Student: A lone tryptophan sits among the helical leucines and glutamates of this site on a bacterial DUF2281 domain-containing protein. What does an antibody Fv need to fit there?

The target is: MKSHDMFESVNKKTRQDLIALIKKVEKDLEALDKTLWLQVDEKKHNKNRVAGKIGMKTFLLGKLEMLQDELVNLDKDK

The starting Fv is: VH: QVQLVQSGAEVKKPGASVKVSCKAFGYAFEFFGLHWVRQAPGQGLEWVGWISLLSGDTNYAQKFQGRVTMTRDTSISTAYMELSRLRSDDTAVYYCAREKSRRGAADIWGQGTMVTVSS VL: DIQMTQSPSSVSASVGDRVTIACRASESVYKFLNWYQQRPGKAPQLLIYAASKLQSGVPSRFSGSGSGTDFTLTINSLQPEDFATYYCQQSLPRPLTFGGGTKLEIK

Tutor: We can compare mutants, bearing in mind that every structure and binding effect here is computed, not measured. HC and LC mark the binder's heavy and light chains, each numbered sequentially. The incumbent is the best design so far.

Student: Take HC L54P/R103F with LC Y30M. HC Leu54 touches target Lys23, HC Arg103 meets target Leu61 and Glu65, and LC Tyr30 covers target Val50 and Ile54.

Tutor: That gives a large predicted loss, with no reliable pose. Losing the salt bridge to Glu65 or constraining a loop with proline could contribute. The start remains the incumbent.

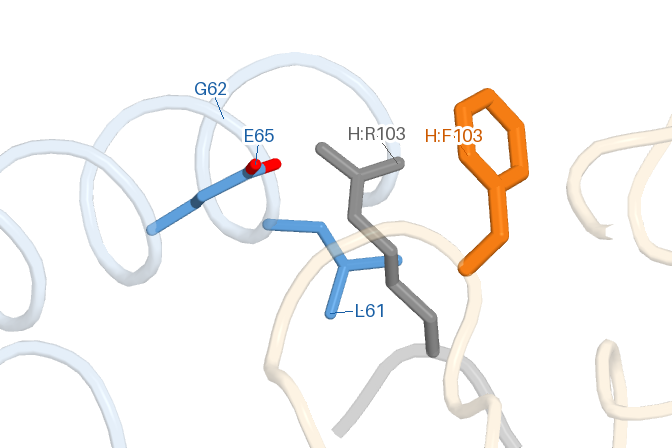
HC R103F is shown with the old side chain gray, the new one orange, and target Leu61, Gly62 and Glu65 blue. Dashes in these pictures mark polar contacts in a single prediction; the text counts only contacts that most of the models share.

Student: What about HC S55R/R102H/R103L? HC Ser55 has no steady partner, HC Arg102 lies against target Leu29 and Leu64, and the two arginines pair with target Glu30 and Glu65.

Tutor: The modelled interaction gets weaker, and its geometry is uncertain. Removing both arginines probably suits this acidic stretch poorly.

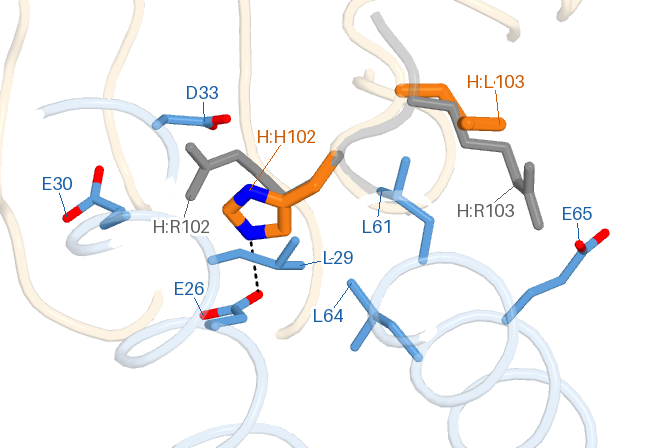
HC R102H/R103L appears with target Glu26, Leu29, Glu30, Asp33, Leu61, Leu64 and Glu65.

Student: And HC F31I/R102Y with LC Y30F? HC Phe31 touches target Ile19 and hydrogen-bonds through its backbone to target Gln68; the other two have the contacts just described.

Tutor: Predicted binding is essentially unchanged, so the start stays. HC Ile31 keeps that bond and reaches target Ile22 and Leu71, while LC Phe30 preserves the tyrosine's contacts. HC Tyr102 only grazes the target, and both arginine salt bridges disappear. New packing may offset them.

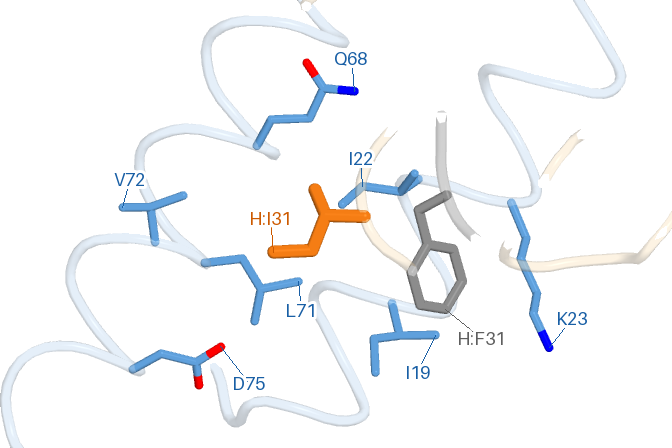
HC F31I is shown near target Ile19, Ile22, Gln68 and Leu71.

Student: LC F32L/R94Q replaces a ring against target Ile54 and Lys57, and an arginine against target Trp37. What follows?

Tutor: A much weaker modelled interaction, without a dependable pose. The shorter side chains may cover those surfaces less well, but their effects cannot be separated.

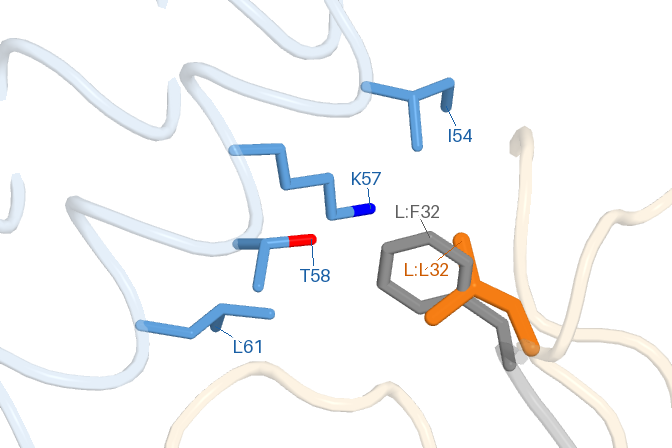
LC F32L faces target Ile54, Lys57, Thr58 and Leu61.

Student: Consider HC F32T/W50Y/R102T. HC Phe32 rests on target Gln68, HC Trp50 has no regular contact, and HC Arg102 bridges to target Glu30.

Tutor: It is a predicted loss, and the pose is unresolved. Threonine plausibly lacks the reach of either residue it replaces.

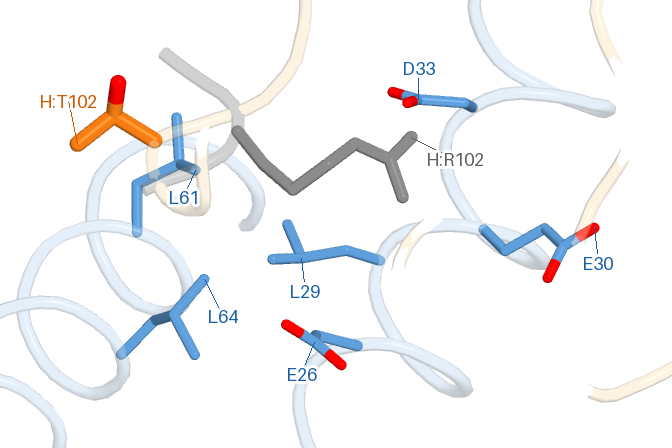
HC R102T is drawn with target residues including Leu29, Glu30 and Leu64.

Student: How does HC R103K with LC Y30L fare? The arginine pairs with target Glu65, and the tyrosine covers target Val50 and Ile54.

Tutor: The predicted loss is large, with no trustworthy placement. Keeping the charge is not enough here; arginine's shape, the aromatic ring, or both may matter.

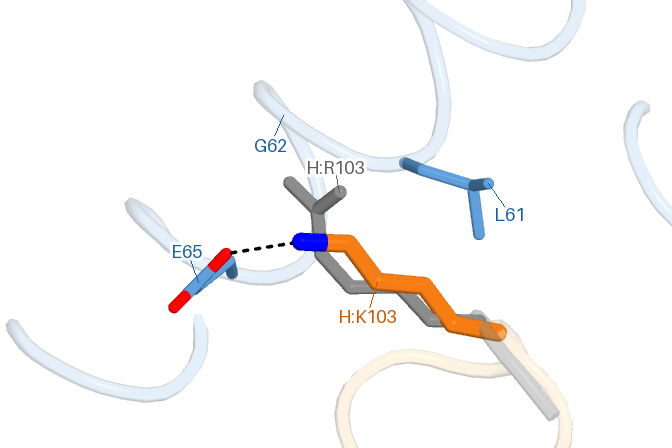
HC R103K sits beside target Leu61, Gly62 and Glu65.

Student: Next is HC R102P with LC P93T/R94V. HC Arg102 meets target Leu29, Glu30 and Leu64, while LC Pro93 brushes target Trp37 and LC Arg94 leans on it.

Tutor: The modelled interaction weakens. No clear pose emerges, so lost positive charge and altered loop shapes are only possible explanations.

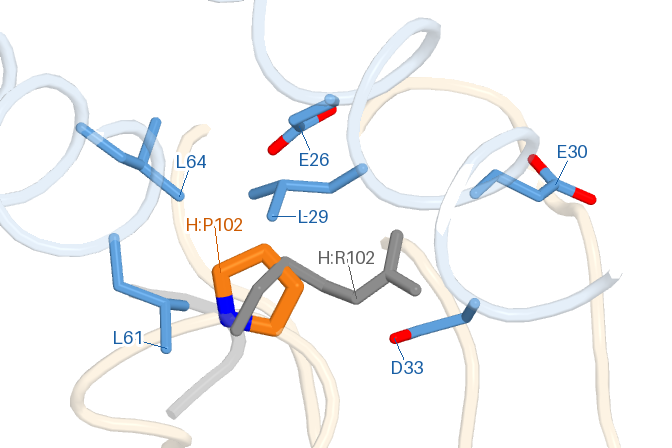
HC R102P appears near target Leu29, Glu30, Asp33 and Leu64.

Student: What of HC F31V with LC P93I? The phenylalanine contacts target Ile19 and Gln68, and the proline skims target Trp37.

Tutor: A predicted gain makes this the incumbent, and both substitutions carry forward. HC Val31 keeps the backbone bond to Gln68 and nestles against target Ile22 and Leu71; LC Ile93 just reaches target Val40. A compact branched side chain may suit the Ile22 patch, though neither substitution is tested alone.

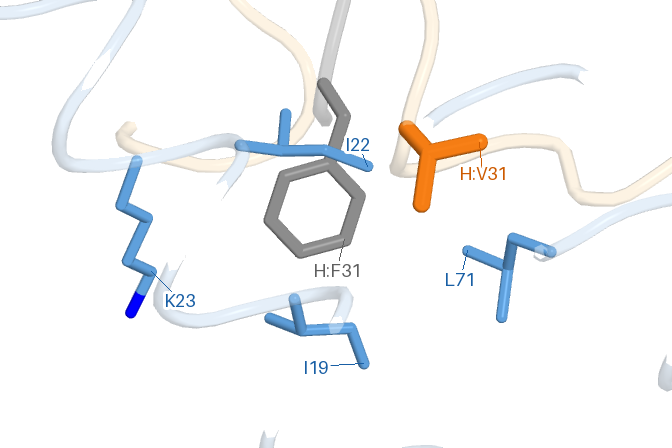
HC F31V is shown with target Ile19, Ile22, Lys23 and Leu71.

Student: Now take HC S101L with LC Y30F. The serine lies against target Glu65, the tyrosine against target Val50 and Ile54.

Tutor: This is a predicted loss. LC Phe30 keeps the same partners, while HC Leu101 contacts target Gln68 instead of Glu65. I suspect the bulkier leucine fits poorly, although the missing tyrosine hydroxyl could also count.

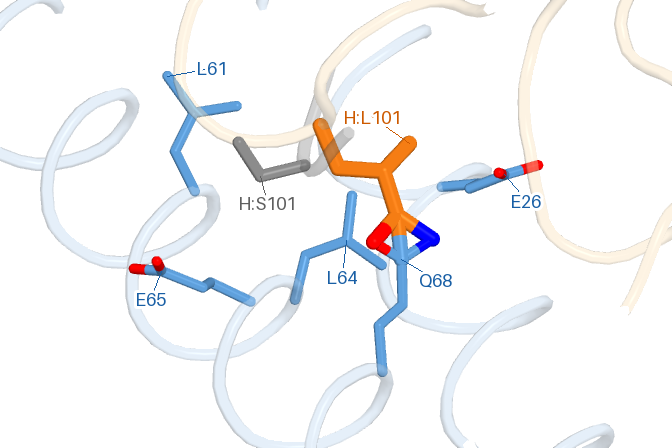
HC S101L appears among target Leu64, Glu65 and Gln68.

Student: HC G33F with LC K31G changes two residues that lack steady target contacts. Does it matter?

Tutor: Predicted binding holds about level, and the incumbent stays. HC Phe33 reaches target Glu26 and Leu64, and LC Arg94 gains salt bridges to target Glu30 and Asp33, but HC Arg103 leaves target Leu61. The effects may cancel.

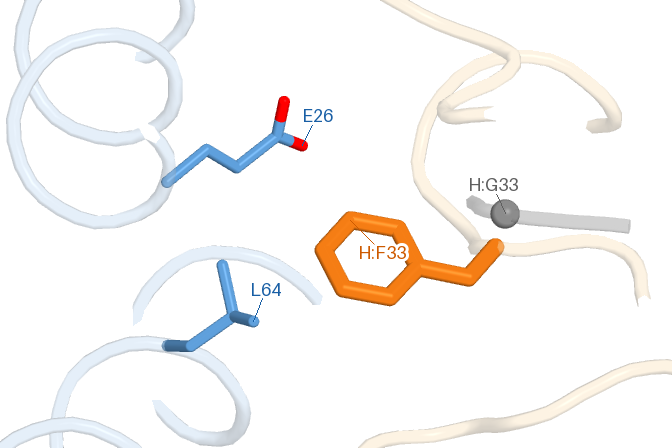
HC G33F faces target Glu26 and Leu64.

Student: And HC F32T/L54Y? In the incumbent, the phenylalanine touches target Gln68 and Val72, and the leucine touches target Ile19, Ile22 and Lys23.

Tutor: The modelled interaction becomes weaker. HC Thr32 merely brushes target Glu26, and HC Tyr54 grazes target Lys27 and Glu30. Giving up close packing on two helices is the likely cost.

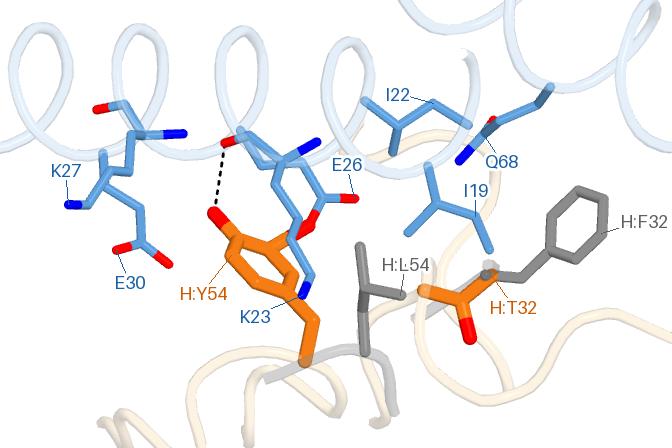
HC F32T/L54Y is drawn with target Ile19, Ile22, Lys23, Glu26, Lys27, Glu30 and Gln68.

Student: What happens with HC S101F and LC F32S? The serine adjoins target Glu65, and LC Phe32 now rests on target Lys57 and Leu61.

Tutor: A large predicted loss results, with no settled pose. It may combine crowding in the heavy-chain loop with a gap where the light-chain ring was.

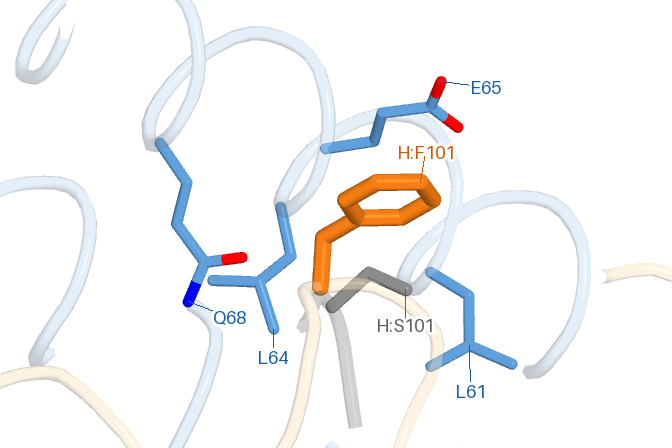
HC S101F sits near target Leu61, Leu64, Glu65 and Gln68.

Student: Consider HC S52D/S101Q with LC Y30E. HC Ser52 hydrogen-bonds to target Glu26, HC Ser101 touches target Glu65, and LC Tyr30 covers target Val50 and Ile54.

Tutor: The modelled interaction gets far weaker, and its contacts cannot be trusted. Plausibly, aspartate repels Glu26 while the new glutamate puts charge on a hydrophobic patch.

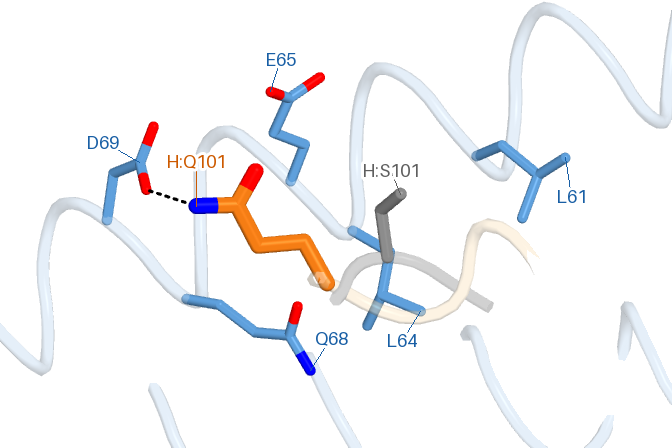
HC S101Q appears with target Leu64, Glu65, Gln68 and Asp69.

Student: How about HC L54A/S101Y with LC I93V? The leucine spans target Ile19, Ile22 and Lys23, the serine meets target Glu65, and the isoleucine skims target Val40.

Tutor: The prediction is a loss. HC Ala54 retains only Lys23, HC Tyr101 touches target Glu65 and Gln68, and LC Val93 meets target Trp37. The added contacts apparently fail to repay the leucine's lost packing.

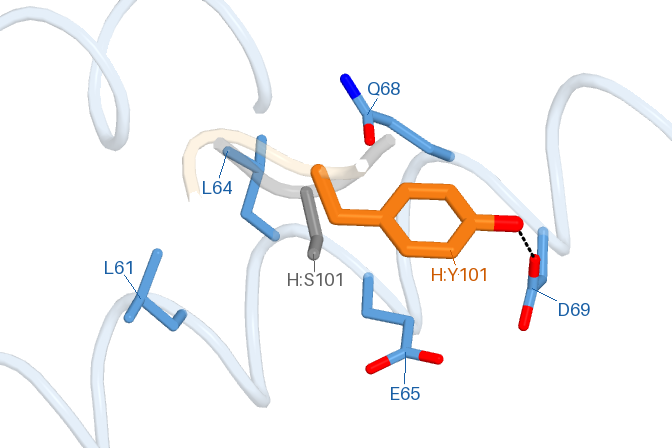
HC S101Y is shown beside target Leu64, Glu65, Gln68 and Asp69.

Student: Next is HC S101T with LC Y30V/F32L. The serine contacts target Glu65, and the rings cover target Val50, Ile54, Lys57 and Leu61.

Tutor: Here the modelled interaction weakens sharply, leaving no credible pose. Removing both rings is a reasonable suspect, though threonine may contribute.

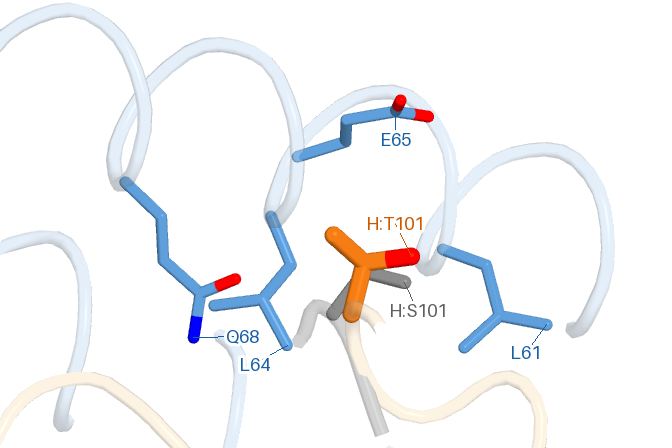
HC S101T faces target Leu61, Leu64, Glu65 and Gln68.

Student: What about HC G33F/E99D/A106M? None of the old residues touches the target consistently.

Tutor: The modelled interaction gets stronger, and all three join the incumbent. HC Phe33 lies against target Glu26, while HC Asp99 and Met106 make no steady contact. HC Val31 adds target Val72, and HC Arg102 regains its bridge to target Glu30, though near the like-charged target Lys57. Since G33F brought no net gain alongside LC K31G, its companions may matter, perhaps by shaping the loops.

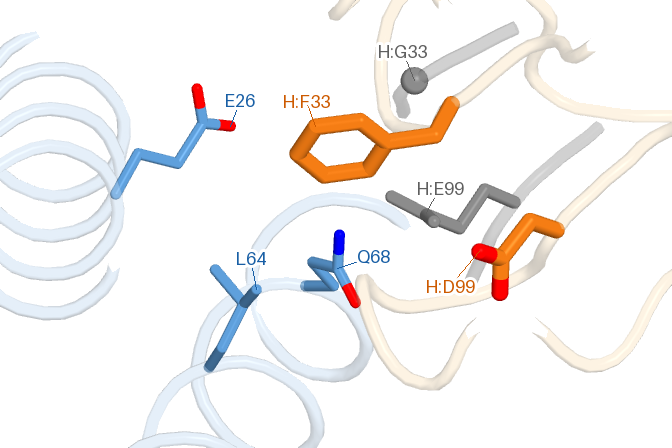
HC G33F/E99D is drawn with target Glu26, Leu64 and Gln68.

Student: And HC F32Y/L34M/K100L? HC Phe32 rests on target Gln68, HC Lys100 shares a backbone hydrogen bond with it, and HC Leu34 has no steady partner.

Tutor: This brings a predicted gain, and the three substitutions carry forward. HC Tyr32 stays on Gln68, HC Leu100 only brushes it, and HC Met34 finds no regular contact. The contacts do not explain the improvement.

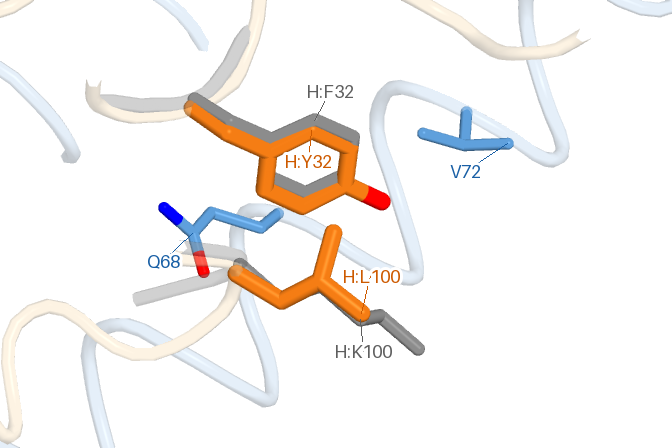
HC F32Y/K100L appears beside target Gln68 and Val72.

Student: Take HC F33H with LC F32W/S91Q. HC Phe33 touches target Glu26, LC Phe32 covers target Lys57 and Leu61, and LC Ser91 grazes that lysine.

Tutor: The result is a large predicted loss. HC His33 hydrogen-bonds to Glu26, LC Trp32 does so to target Thr58, and LC Gln91 makes only glancing contact. However, the pose shifts and HC Val31 loses its hold on target Gln68. The larger light-chain residues may displace the Fv at a cost the new bonds cannot cover.

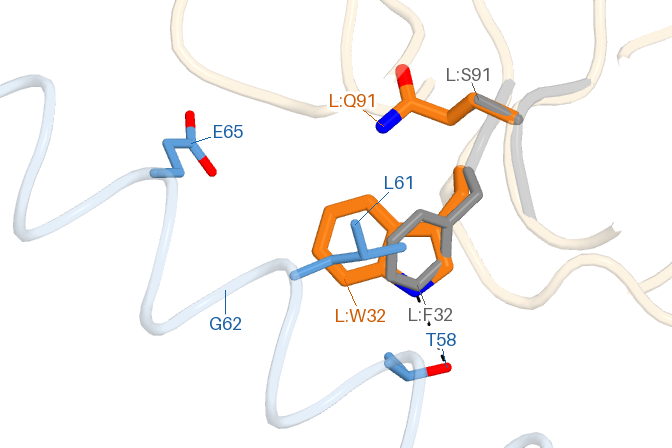
LC F32W/S91Q is shown with target Thr58, Leu61, Gly62 and Glu65, the old binder overlaid on the new pose.

Student: Which design comes out best overall?

Tutor: The one carrying HC F31V/F32Y/G33F/L34M/E99D/K100L/A106M and LC P93I. It shows a large predicted gain over the start, with a confidently modelled interface.

Its sequence is: VH: QVQLVQSGAEVKKPGASVKVSCKAFGYAFEVYFMHWVRQAPGQGLEWVGWISLLSGDTNYAQKFQGRVTMTRDTSISTAYMELSRLRSDDTAVYYCARDLSRRGAMDIWGQGTMVTVSS VL: DIQMTQSPSSVSASVGDRVTIACRASESVYKFLNWYQQRPGKAPQLLIYAASKLQSGVPSRFSGSGSGTDFTLTINSLQPEDFATYYCQQSLIRPLTFGGGTKLEIK

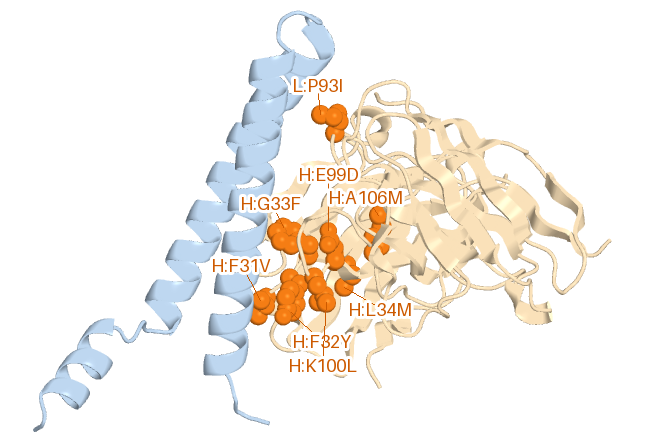
The final complex has the target in pale blue, the binder in pale orange, and side chains that differ from the start as orange spheres.

Student: So what does this target want from a binder?

Tutor: The substitutions come in groups, so individual preferences are inferences. The predictions favor a compact hydrophobic residue at HC 31, against target Leu71 and Val72, with its backbone bonded to target Gln68. They favor rings at HC 32 and 33, leucine at HC 54 over target Ile19 and Ile22, and small serines at HC 52 and 101 beside target Glu26 and Glu65.

Arginines at HC 102, HC 103 and LC 94 complement target Glu30, Asp33 and Glu65, although tyrosine at HC 102 is tolerated in one combination. LC Tyr30 and Phe32 cover the target helix from Val50 to Leu61, and LC Ile93 lies against target Leu36 and Trp37.

The predictions disfavor combinations that strip those light-chain rings, enlarge LC 32 and 91 together, add bulk at HC 101, replace HC Leu54 or Arg103, or put acidic side chains against target Glu26 and the Val50 and Ile54 patch.